# Fitting a minibinder to an archaeal NUDIX hydrolase

The surface our binder covered ran from Gly41 and Gly42, near a loop bearing Lys30, across strands carrying Phe75, Tyr90 and Leu92, to a helix displaying Tyr129, Phe133 and Met136. It belonged to a NUDIX hydrolase from a Candidatus Bathyarchaeota archaeon.

Target sequence: MSRLYPELPIPGVAAVTVRGREVLLAERGKPPSLGKWGIPGGAVEVGETREEAVVREVFEETNVVVKPVELLTIFDSISRDDVGKVRHHYILFEYLCEYVSGEVLPGTDAPDARWVSIDDLGSVNIMPYTRRFIEMVLTERGLL

Starting binder, 73 residues: GDFDDFFYGEFDFRMYMNFTLRRLIKESGNGDAREILELFRRSHNKDYEKLFELFEKYLETGDAKDLLDYLRR

Backbone model:
């Protein structure tokens, strides 16, 4: 579903999920980031808390059950088109999550999903700033 | 999930900058980092690959001039 030109700001969540020295990533299936890998996430649906949404989104994309353990940051992600109209507007809640259970399988909205060793992040087709964000989160928590 | 319309790169870049700047402010009280964060929170329609290059240069050199000039446009 397209979230373009929303009538209201959209609350969204994303999850840096760790298991040992591995991070859970999902492959993007649509432009502009087609084929890039990143952290799972999605919009909060009516009736959900933010924590319920992050658990659901990770499960939908990857079949993995997670537990959110820390809210890392909150920020506004706003973009406008060439005539100044708001094209995207998210209020984004970033969670650190821990693995609970489940074998990774890609969901219908992600072409692939997998655990990636933190030592192998440089070999994955991931945006440089996504890699740096993951690395900084892991370093701050003593995992790197 | 339904984040395919999120412009994945923009989203990840905003996570990276916000997290890094808050850490710099916390660790050092860096005045430039505070100003960059404030300008970034209000920014939109920026070329995030260009911002990433300028931000990395600032982190490497400590010189915020080019990054601040770009954010102020």
């Amino acid at each position: 579903m397209s979230r373009l030109y929303p009538e209201l700001p959209i609350p969204g969540v994303a999850a840096v999920t760790v298991r040992g020295r591995e991070v859970l990533l999902a492959e993007r299936g649509k432009p502009p980031s087609l084929g890039k890998w990143g952290i799972p996430g999605g919009a909060v649906e009516v009736g959900e808390t933010r924590e319920e949404a992050v658990v659901r989104e990770v499960f939908e994309e990857t079949n993995v059950v997670v537990k959110p353990v820390e809210l890392l940051t909150i920020f506004d992600s706003i973009s406008r088109d060439d005539v100044g109209k708001v094209r995207h507007h998210y209020i984004l809640f970033e969670y650190l999550c821990e693995y609970v259970s489940g074998e990774v399988l890609p969901g219908t909205d992600a072409p692939d999903a997998r655990w990636v060793s933190i030592d192998d992040l440089g070999s994955v087709n991931i945006m440089p700033y996504t890699r740096r964000f993951i690395e900084m989160v892991l370093t701050e928590r003593g995992l790197l | 999930g339904d984040f395919d319309d999120f412009f994945y790169g923009e989203f990840d870049f905003r996570m990276y900058m916000n997290f890094t700047l808050r850490r710099l402010i916390k660790e050092s009280g860096n005045g430039d980092a505070r100003e960059i964060l404030e300008l970034f929170r209000r920014s939109h329609n920026k070329d995030y690959e260009k911002l990433f290059e300028l931000f990395e240069k600032y982190l490497e050199t400590g010189d915020a001039k080019d990054l601040l000039d770009y954010l102020r446009r």

The binder met this surface mainly with its first two helices. All the structures were computed, and every outcome came from evaluating their interfaces, with nothing measured. Each design below mutated the binder positions in its heading and was compared with the incumbent, the best design up to then.

## Tyr8 to Asp, Tyr16 to Phe

This pair brought a predicted gain and became the incumbent. Loop residue 8 gave up a hydrogen bond to the backbone of target Ile39 and settled against Pro32. In helix 2, Phe16 kept target Tyr129, Arg132 and Phe133 and added Met136, a largely greasy setting that may suit a ring without a hydroxyl. The pose also shifted, so neither mutation could claim the credit.

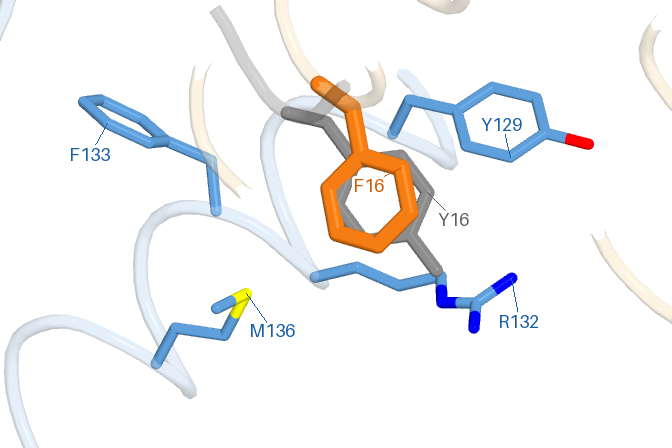
Tyr16 to Phe beside target Tyr129, Arg132, Phe133 and Met136, with the old side chain gray, the new one orange and target residues blue. The close-ups each come from a single predicted structure, whose polar contacts are dashed; the discussion ignores those that don't recur across predictions.

## Asp5 to Ala, Arg22 to Thr, Arg23 to His

The model rated this design far less likely to bind. Ala5 lost a salt bridge to target Lys30. His23 still hydrogen-bonded to target Glu140, but lacked arginine's salt bridge and its bond to the Leu72 backbone. Position 22 hardly met the target either way, so the lost charge pairs were the likelier cause.

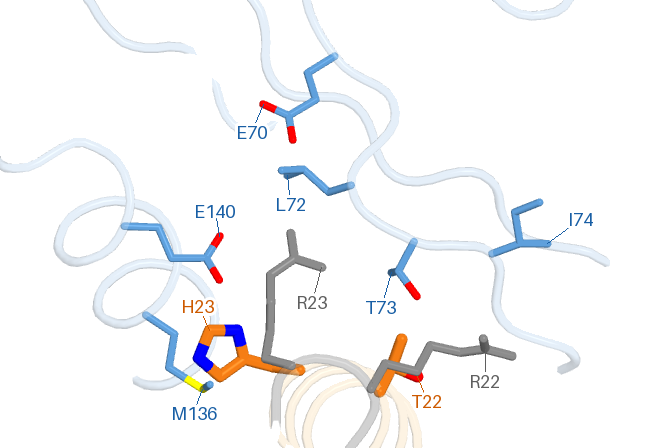
Arg23 to His and Arg22 to Thr near target Leu72, Thr73 and Glu140.

## Phe3 to His, Asp4 to Pro, Phe6 to Ile

A large predicted loss followed these helix 1 mutations. Polar His3 stayed by the target's glycines but let go of Val13, Tyr90 and Leu92, and Pro4 surrendered a salt bridge to target Arg28. Ile6 kept its predecessor's partners.

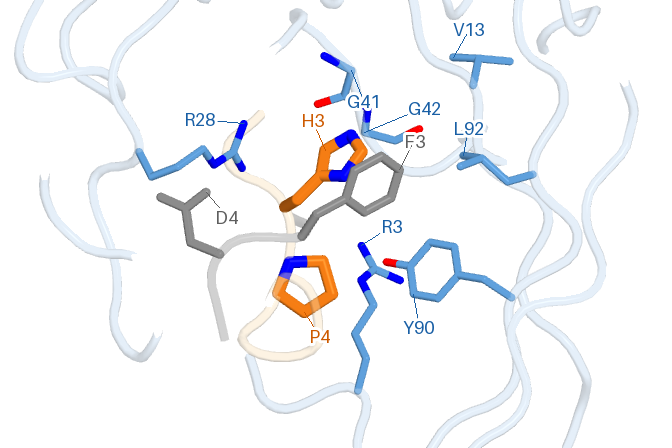
Phe3 to His and Asp4 to Pro near target Arg28, Gly41 and Leu92.

## Phe13 to Tyr, Phe16 to Tyr, Phe19 to Tyr

Adding three hydroxyls to helix 2 made binding less likely, by the model. Tyr13 stayed against target Tyr129, Tyr16 lost target Phe133, and Tyr19 gained a hydrogen bond to target Glu140. That bond perhaps could not repay the cost of bringing polar groups onto a hydrophobic patch.

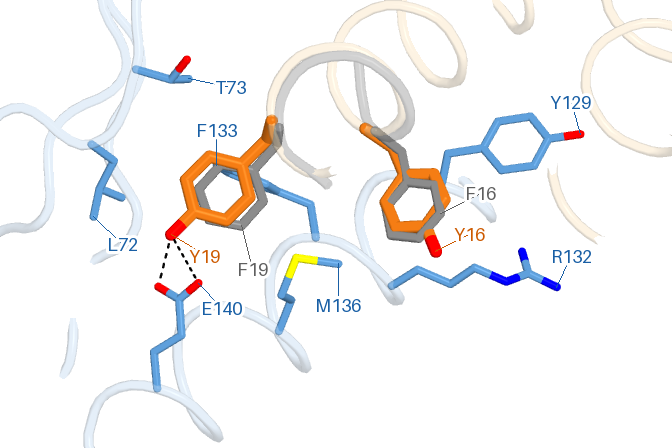
Phe19 to Tyr and Phe16 to Tyr near target Phe133, Met136 and Glu140.

## Asp5 to Tyr, Phe6 to Gly

The predicted loss was large, and the binder could not be placed reliably. The mutations removed the charge paired with target Lys30 and the ring resting on target His88 and Tyr90. Glycine may also have loosened helix 1.

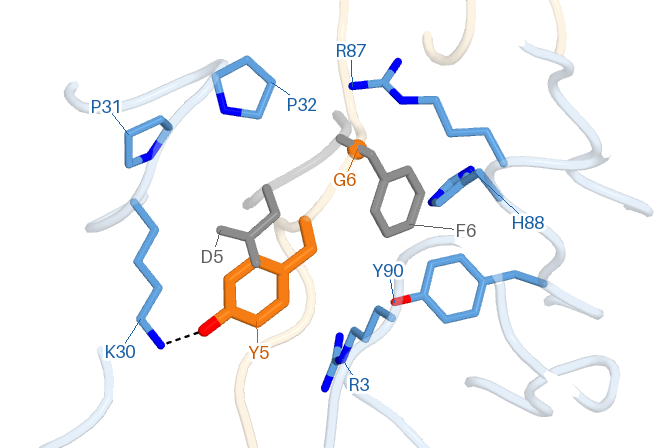
Asp5 to Tyr and Phe6 to Gly near target Lys30, His88 and Tyr90.

## Phe3 to Tyr, Phe11 to Tyr, Phe16 to Trp

This design was much less likely to bind, by the model, and had no trustworthy pose. All three rings grew where they already touched the target, at Gly41, Phe75 and Phe133 respectively, so crowding was plausible.

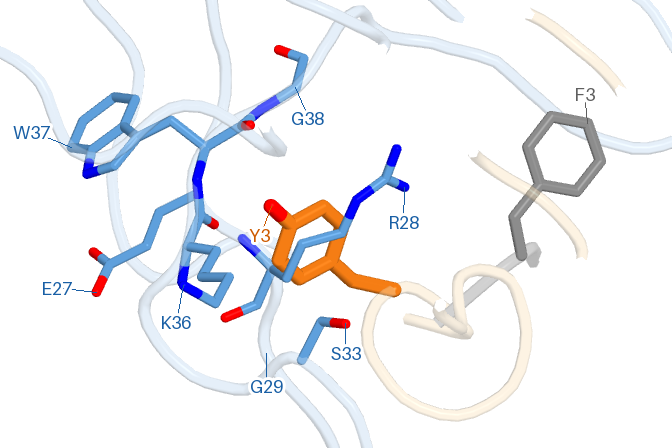
Phe3 to Tyr, with the variant laid onto the earlier design's pose, near target Arg28, Ser33 and Lys36.

## Phe3 to Tyr, Asp12 to Val, Thr20 to Tyr

Here came a steep predicted loss, with the binder's placement uncertain. Asp12 had hydrogen-bonded to target Thr130 and the backbone at Tyr129 and Thr130, which valine's side chain cannot do. Thr20 had touched target Met136. Tyr3 had now appeared in two unplaceable designs, though never alone.

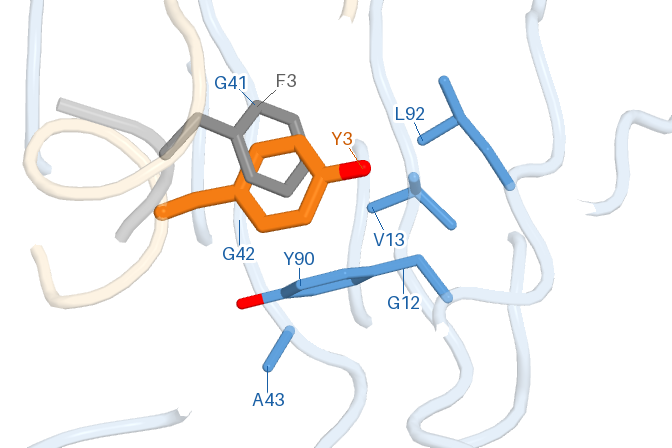
Phe3 to Tyr near target Gly41, Gly42, Tyr90 and Leu92.

## Asp2 to Asn, Phe13 to Ala, Phe52 to Tyr

The result was a predicted loss. Neutral Asn2 lost a salt bridge to target Arg3 and a hydrogen bond to the Ala43 backbone, anchors that may have outweighed repulsion from nearby target Glu45 and Glu57. Ala13 offered target Tyr129 less surface, while Tyr52, in helix 4, gained a hydrogen bond to target Arg132.

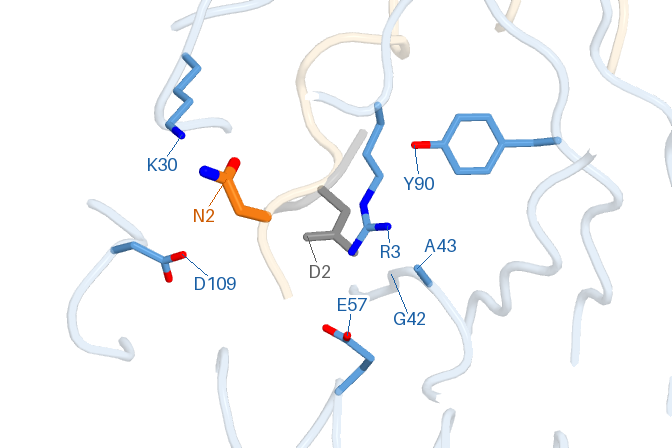
Asp2 to Asn near target Arg3, Ala43 and Glu57.

## Asp8 to Glu, Phe16 to Met, Arg23 to Lys

Conservative as they looked, these mutations made binding far less likely in the model, which found no dependable pose. Glu8 lengthened a side chain beside target Pro32, Met16 removed the ring by target Phe133, and Lys23 offered target Glu140 fewer hydrogen-bonding options. Any could have mattered.

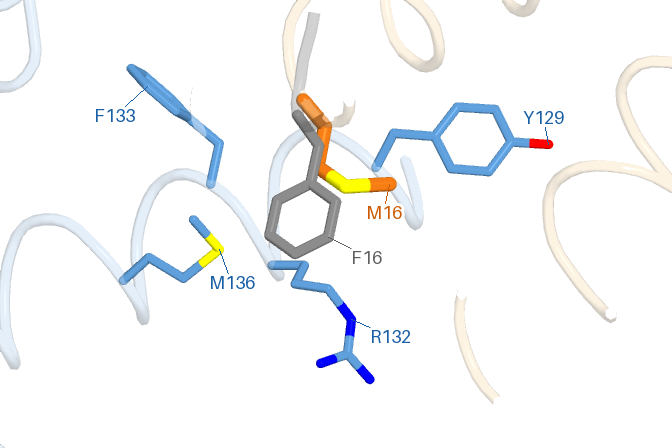
Phe16 to Met beside target Tyr129, Arg132, Phe133 and Met136.

## Phe3 to Leu, Met15 to Arg, Phe52 to Tyr

The model judged this design more likely to bind, and it became the incumbent. Leu3 retained most of phenylalanine's hydrophobic partners, while Tyr52 only grazed target Tyr129. In helix 2, Arg15 lay along target Phe75 and Phe133, formed a salt bridge with Glu94 and hydrogen-bonded to Thr130. A greasy stem with a charged tip plausibly suited that mixed site, though no design tested it alone.

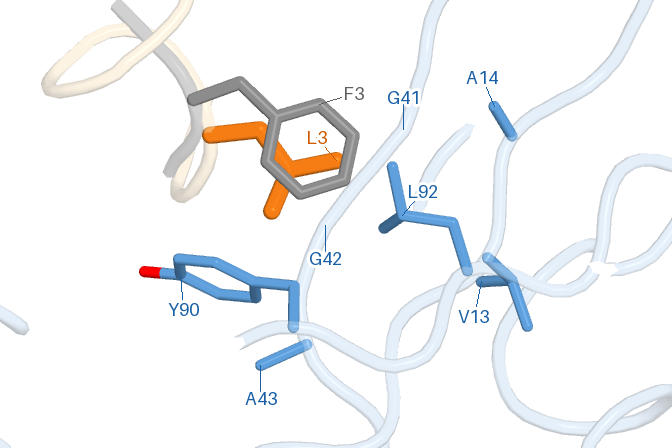
Phe3 to Leu near target Gly41, Gly42, Tyr90 and Leu92.

## Asp5 to Glu, Arg22 to Ile, Arg23 to His

Predicted binding fell sharply. Glu5 preserved the salt bridge to target Lys30, and Ile22 remained marginal. His23 again lacked the salt bridge to target Glu140 and the bond to the Leu72 backbone, strengthening the inference that arginine mattered here.

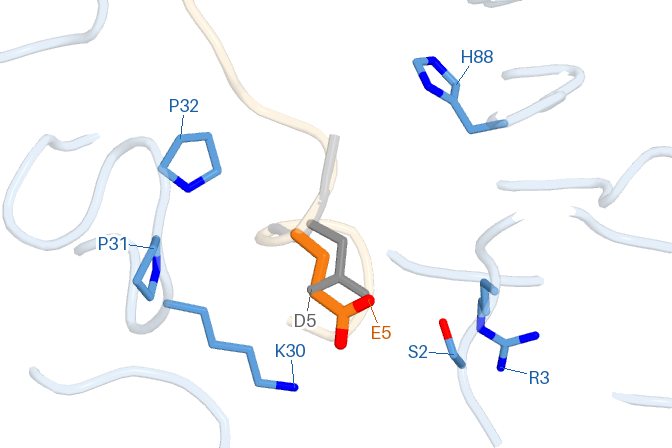
Asp5 to Glu near target Lys30, Pro31 and Pro32.

## Asp2 to Gln, Arg15 to His, Glu56 to Asp

These mutations produced a large predicted loss. Gln2 left target Arg3 for the backbone of Glu27 and Gly29, and His15 reduced the salt bridge with target Glu94 to a hydrogen bond. Asp56 kept its partners, pointing suspicion at the two lost charges.

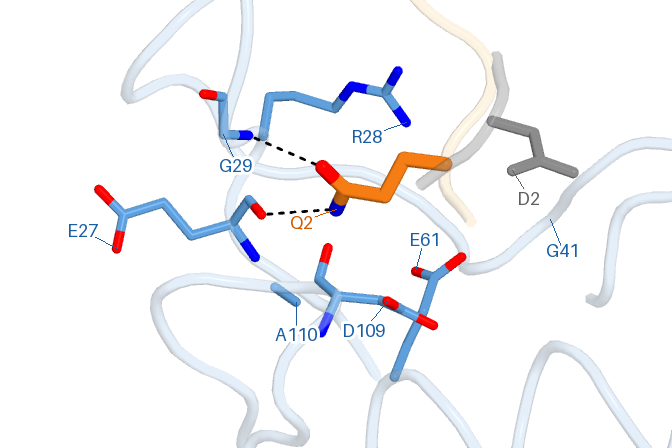
Asp2 to Gln near target Glu27, Arg28 and Gly29.

## Asp12 to Glu, Glu56 to Met

By the model, this pair was far less likely to bind. Glu12 kept its charge but lost the hydrogen bonds at target Tyr129 and Thr130, suggesting that length mattered. Met56 abandoned helix 4's salt bridge to target Arg132 and hydrogen bond to Tyr129.

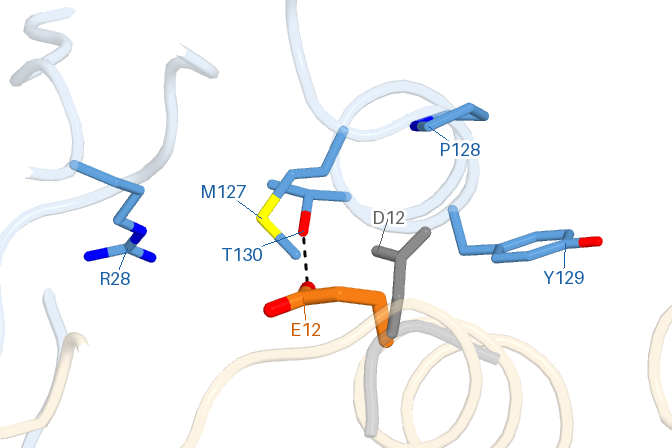
Asp12 to Glu near target Met127, Tyr129 and Thr130.

## Phe6 to Trp, Phe16 to Val, Glu56 to Gln

The outcome was a heavy predicted loss. Trp6 traded target His88 for Leu92, the smaller Val16 no longer reached target Met136, and neutral Gln56 lost the salt bridge to target Arg132. The hold on the target's helix had probably thinned.

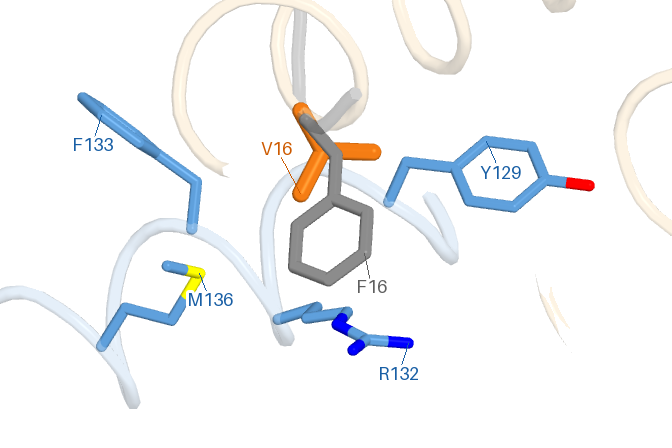
Phe16 to Val beside target Tyr129, Arg132, Phe133 and Met136.

## Gly1 to Ser, Phe7 to Asp

Binding became much less likely, according to the model. Yet Ser1 gained hydrogen bonds to target Gly41 and Glu61, and loop residue Asp7 gained a salt bridge to target Arg28. The contacts did not explain the result, although losing a ring beside target Met127 may have contributed.

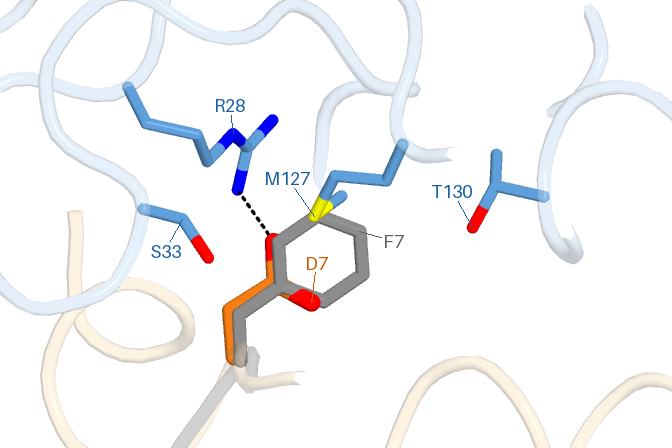
Phe7 to Asp near target Arg28, Ser33 and Met127.

## Phe6 to Ile, Phe11 to Pro, Glu56 to Gln

This combination suffered a large predicted loss. Ile6 stayed against target His88 and Tyr90, but Pro11 scarcely reached the strand bearing target Phe75 and may have distorted helix 2. Gln56 again forfeited the salt bridge to target Arg132.

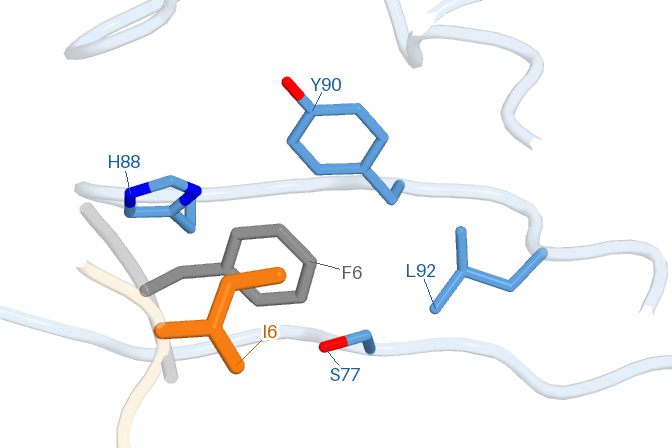
Phe6 to Ile near target His88, Tyr90 and Leu92.

## Gly9 to Glu, Phe11 to Met, Arg14 to Glu

A predicted gain made this design the incumbent. Early in helix 2, Glu9 formed a salt bridge with target Lys36, where glycine had offered almost nothing. Met11 kept target Ser77 and exchanged Phe75 and Leu92 for Tyr90. Glu14 stayed against target Phe75 and added a hydrogen bond to Ser77. The new polar links may have helped, but their shares could not be separated.

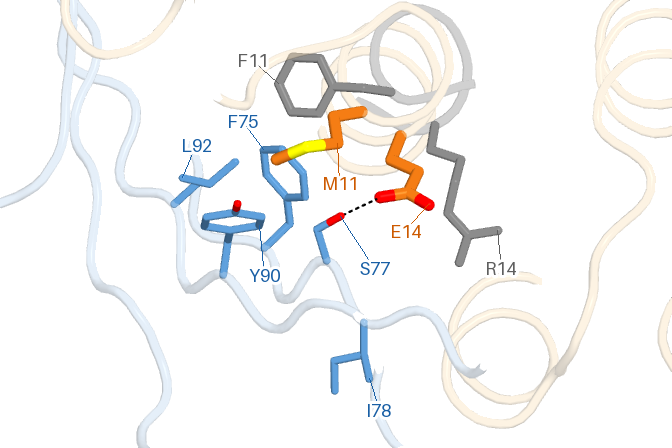
Phe11 to Met and Arg14 to Glu near target Phe75, Ser77 and Tyr90.

## Leu3 to Met, Asp4 to Pro, Asp8 to Asn

Predicted binding was essentially unchanged, and the incumbent stayed. Met3 reached target Gly12, Val13 and Leu92, perhaps offsetting Pro4's loss of the salt bridge to target Arg28. Position 8 remained peripheral.

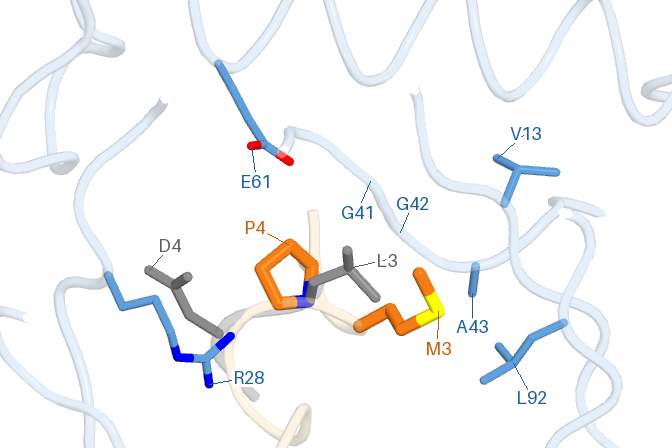
Leu3 to Met and Asp4 to Pro near target Val13, Arg28 and Leu92.

## What the predictions favored

The best design combined Tyr8 to Asp, Tyr16 to Phe, Phe3 to Leu, Met15 to Arg, Phe52 to Tyr, Gly9 to Glu, Phe11 to Met and Arg14 to Glu. By the model, it was far more likely to bind than the start, with a confidently predicted interface.

Final binder: GDLDDFFDEEMDFERFMNFTLRRLIKESGNGDAREILELFRRSHNKDYEKLYELFEKYLETGDAKDLLDYLRR

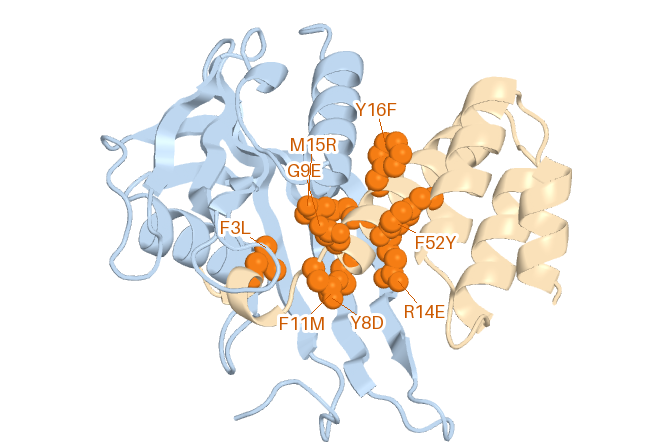
The whole final complex, with the target pale blue, the binder pale orange and side chains that differ from the start as orange spheres.

Because mutations always came in groups, the lessons remained inferences. The predictions favored a hydrophobic center: leucine or methionine at binder position 3 by target Gly41 and Gly42, and binder Phe16 and Phe19 against the helix bearing target Met136.

Around that center, they favored matched charges. Binder Asp2, Asp5, Glu9 and Glu56 faced target Arg3, Lys30, Lys36 and Arg132 respectively, while binder Arg15 and Arg23 met target Glu94 and Glu140. Binder position 12 appeared to need a short aspartate to bond at target Tyr129 and Thr130.

The predictions disfavored designs that neutralized those charges, put histidine or tyrosine at binder position 3, replaced binder Phe16, or introduced glycine at 6 or proline at 11. Extra hydrogen bonds did not rescue designs that gave up those anchors or disturbed the hydrophobic center.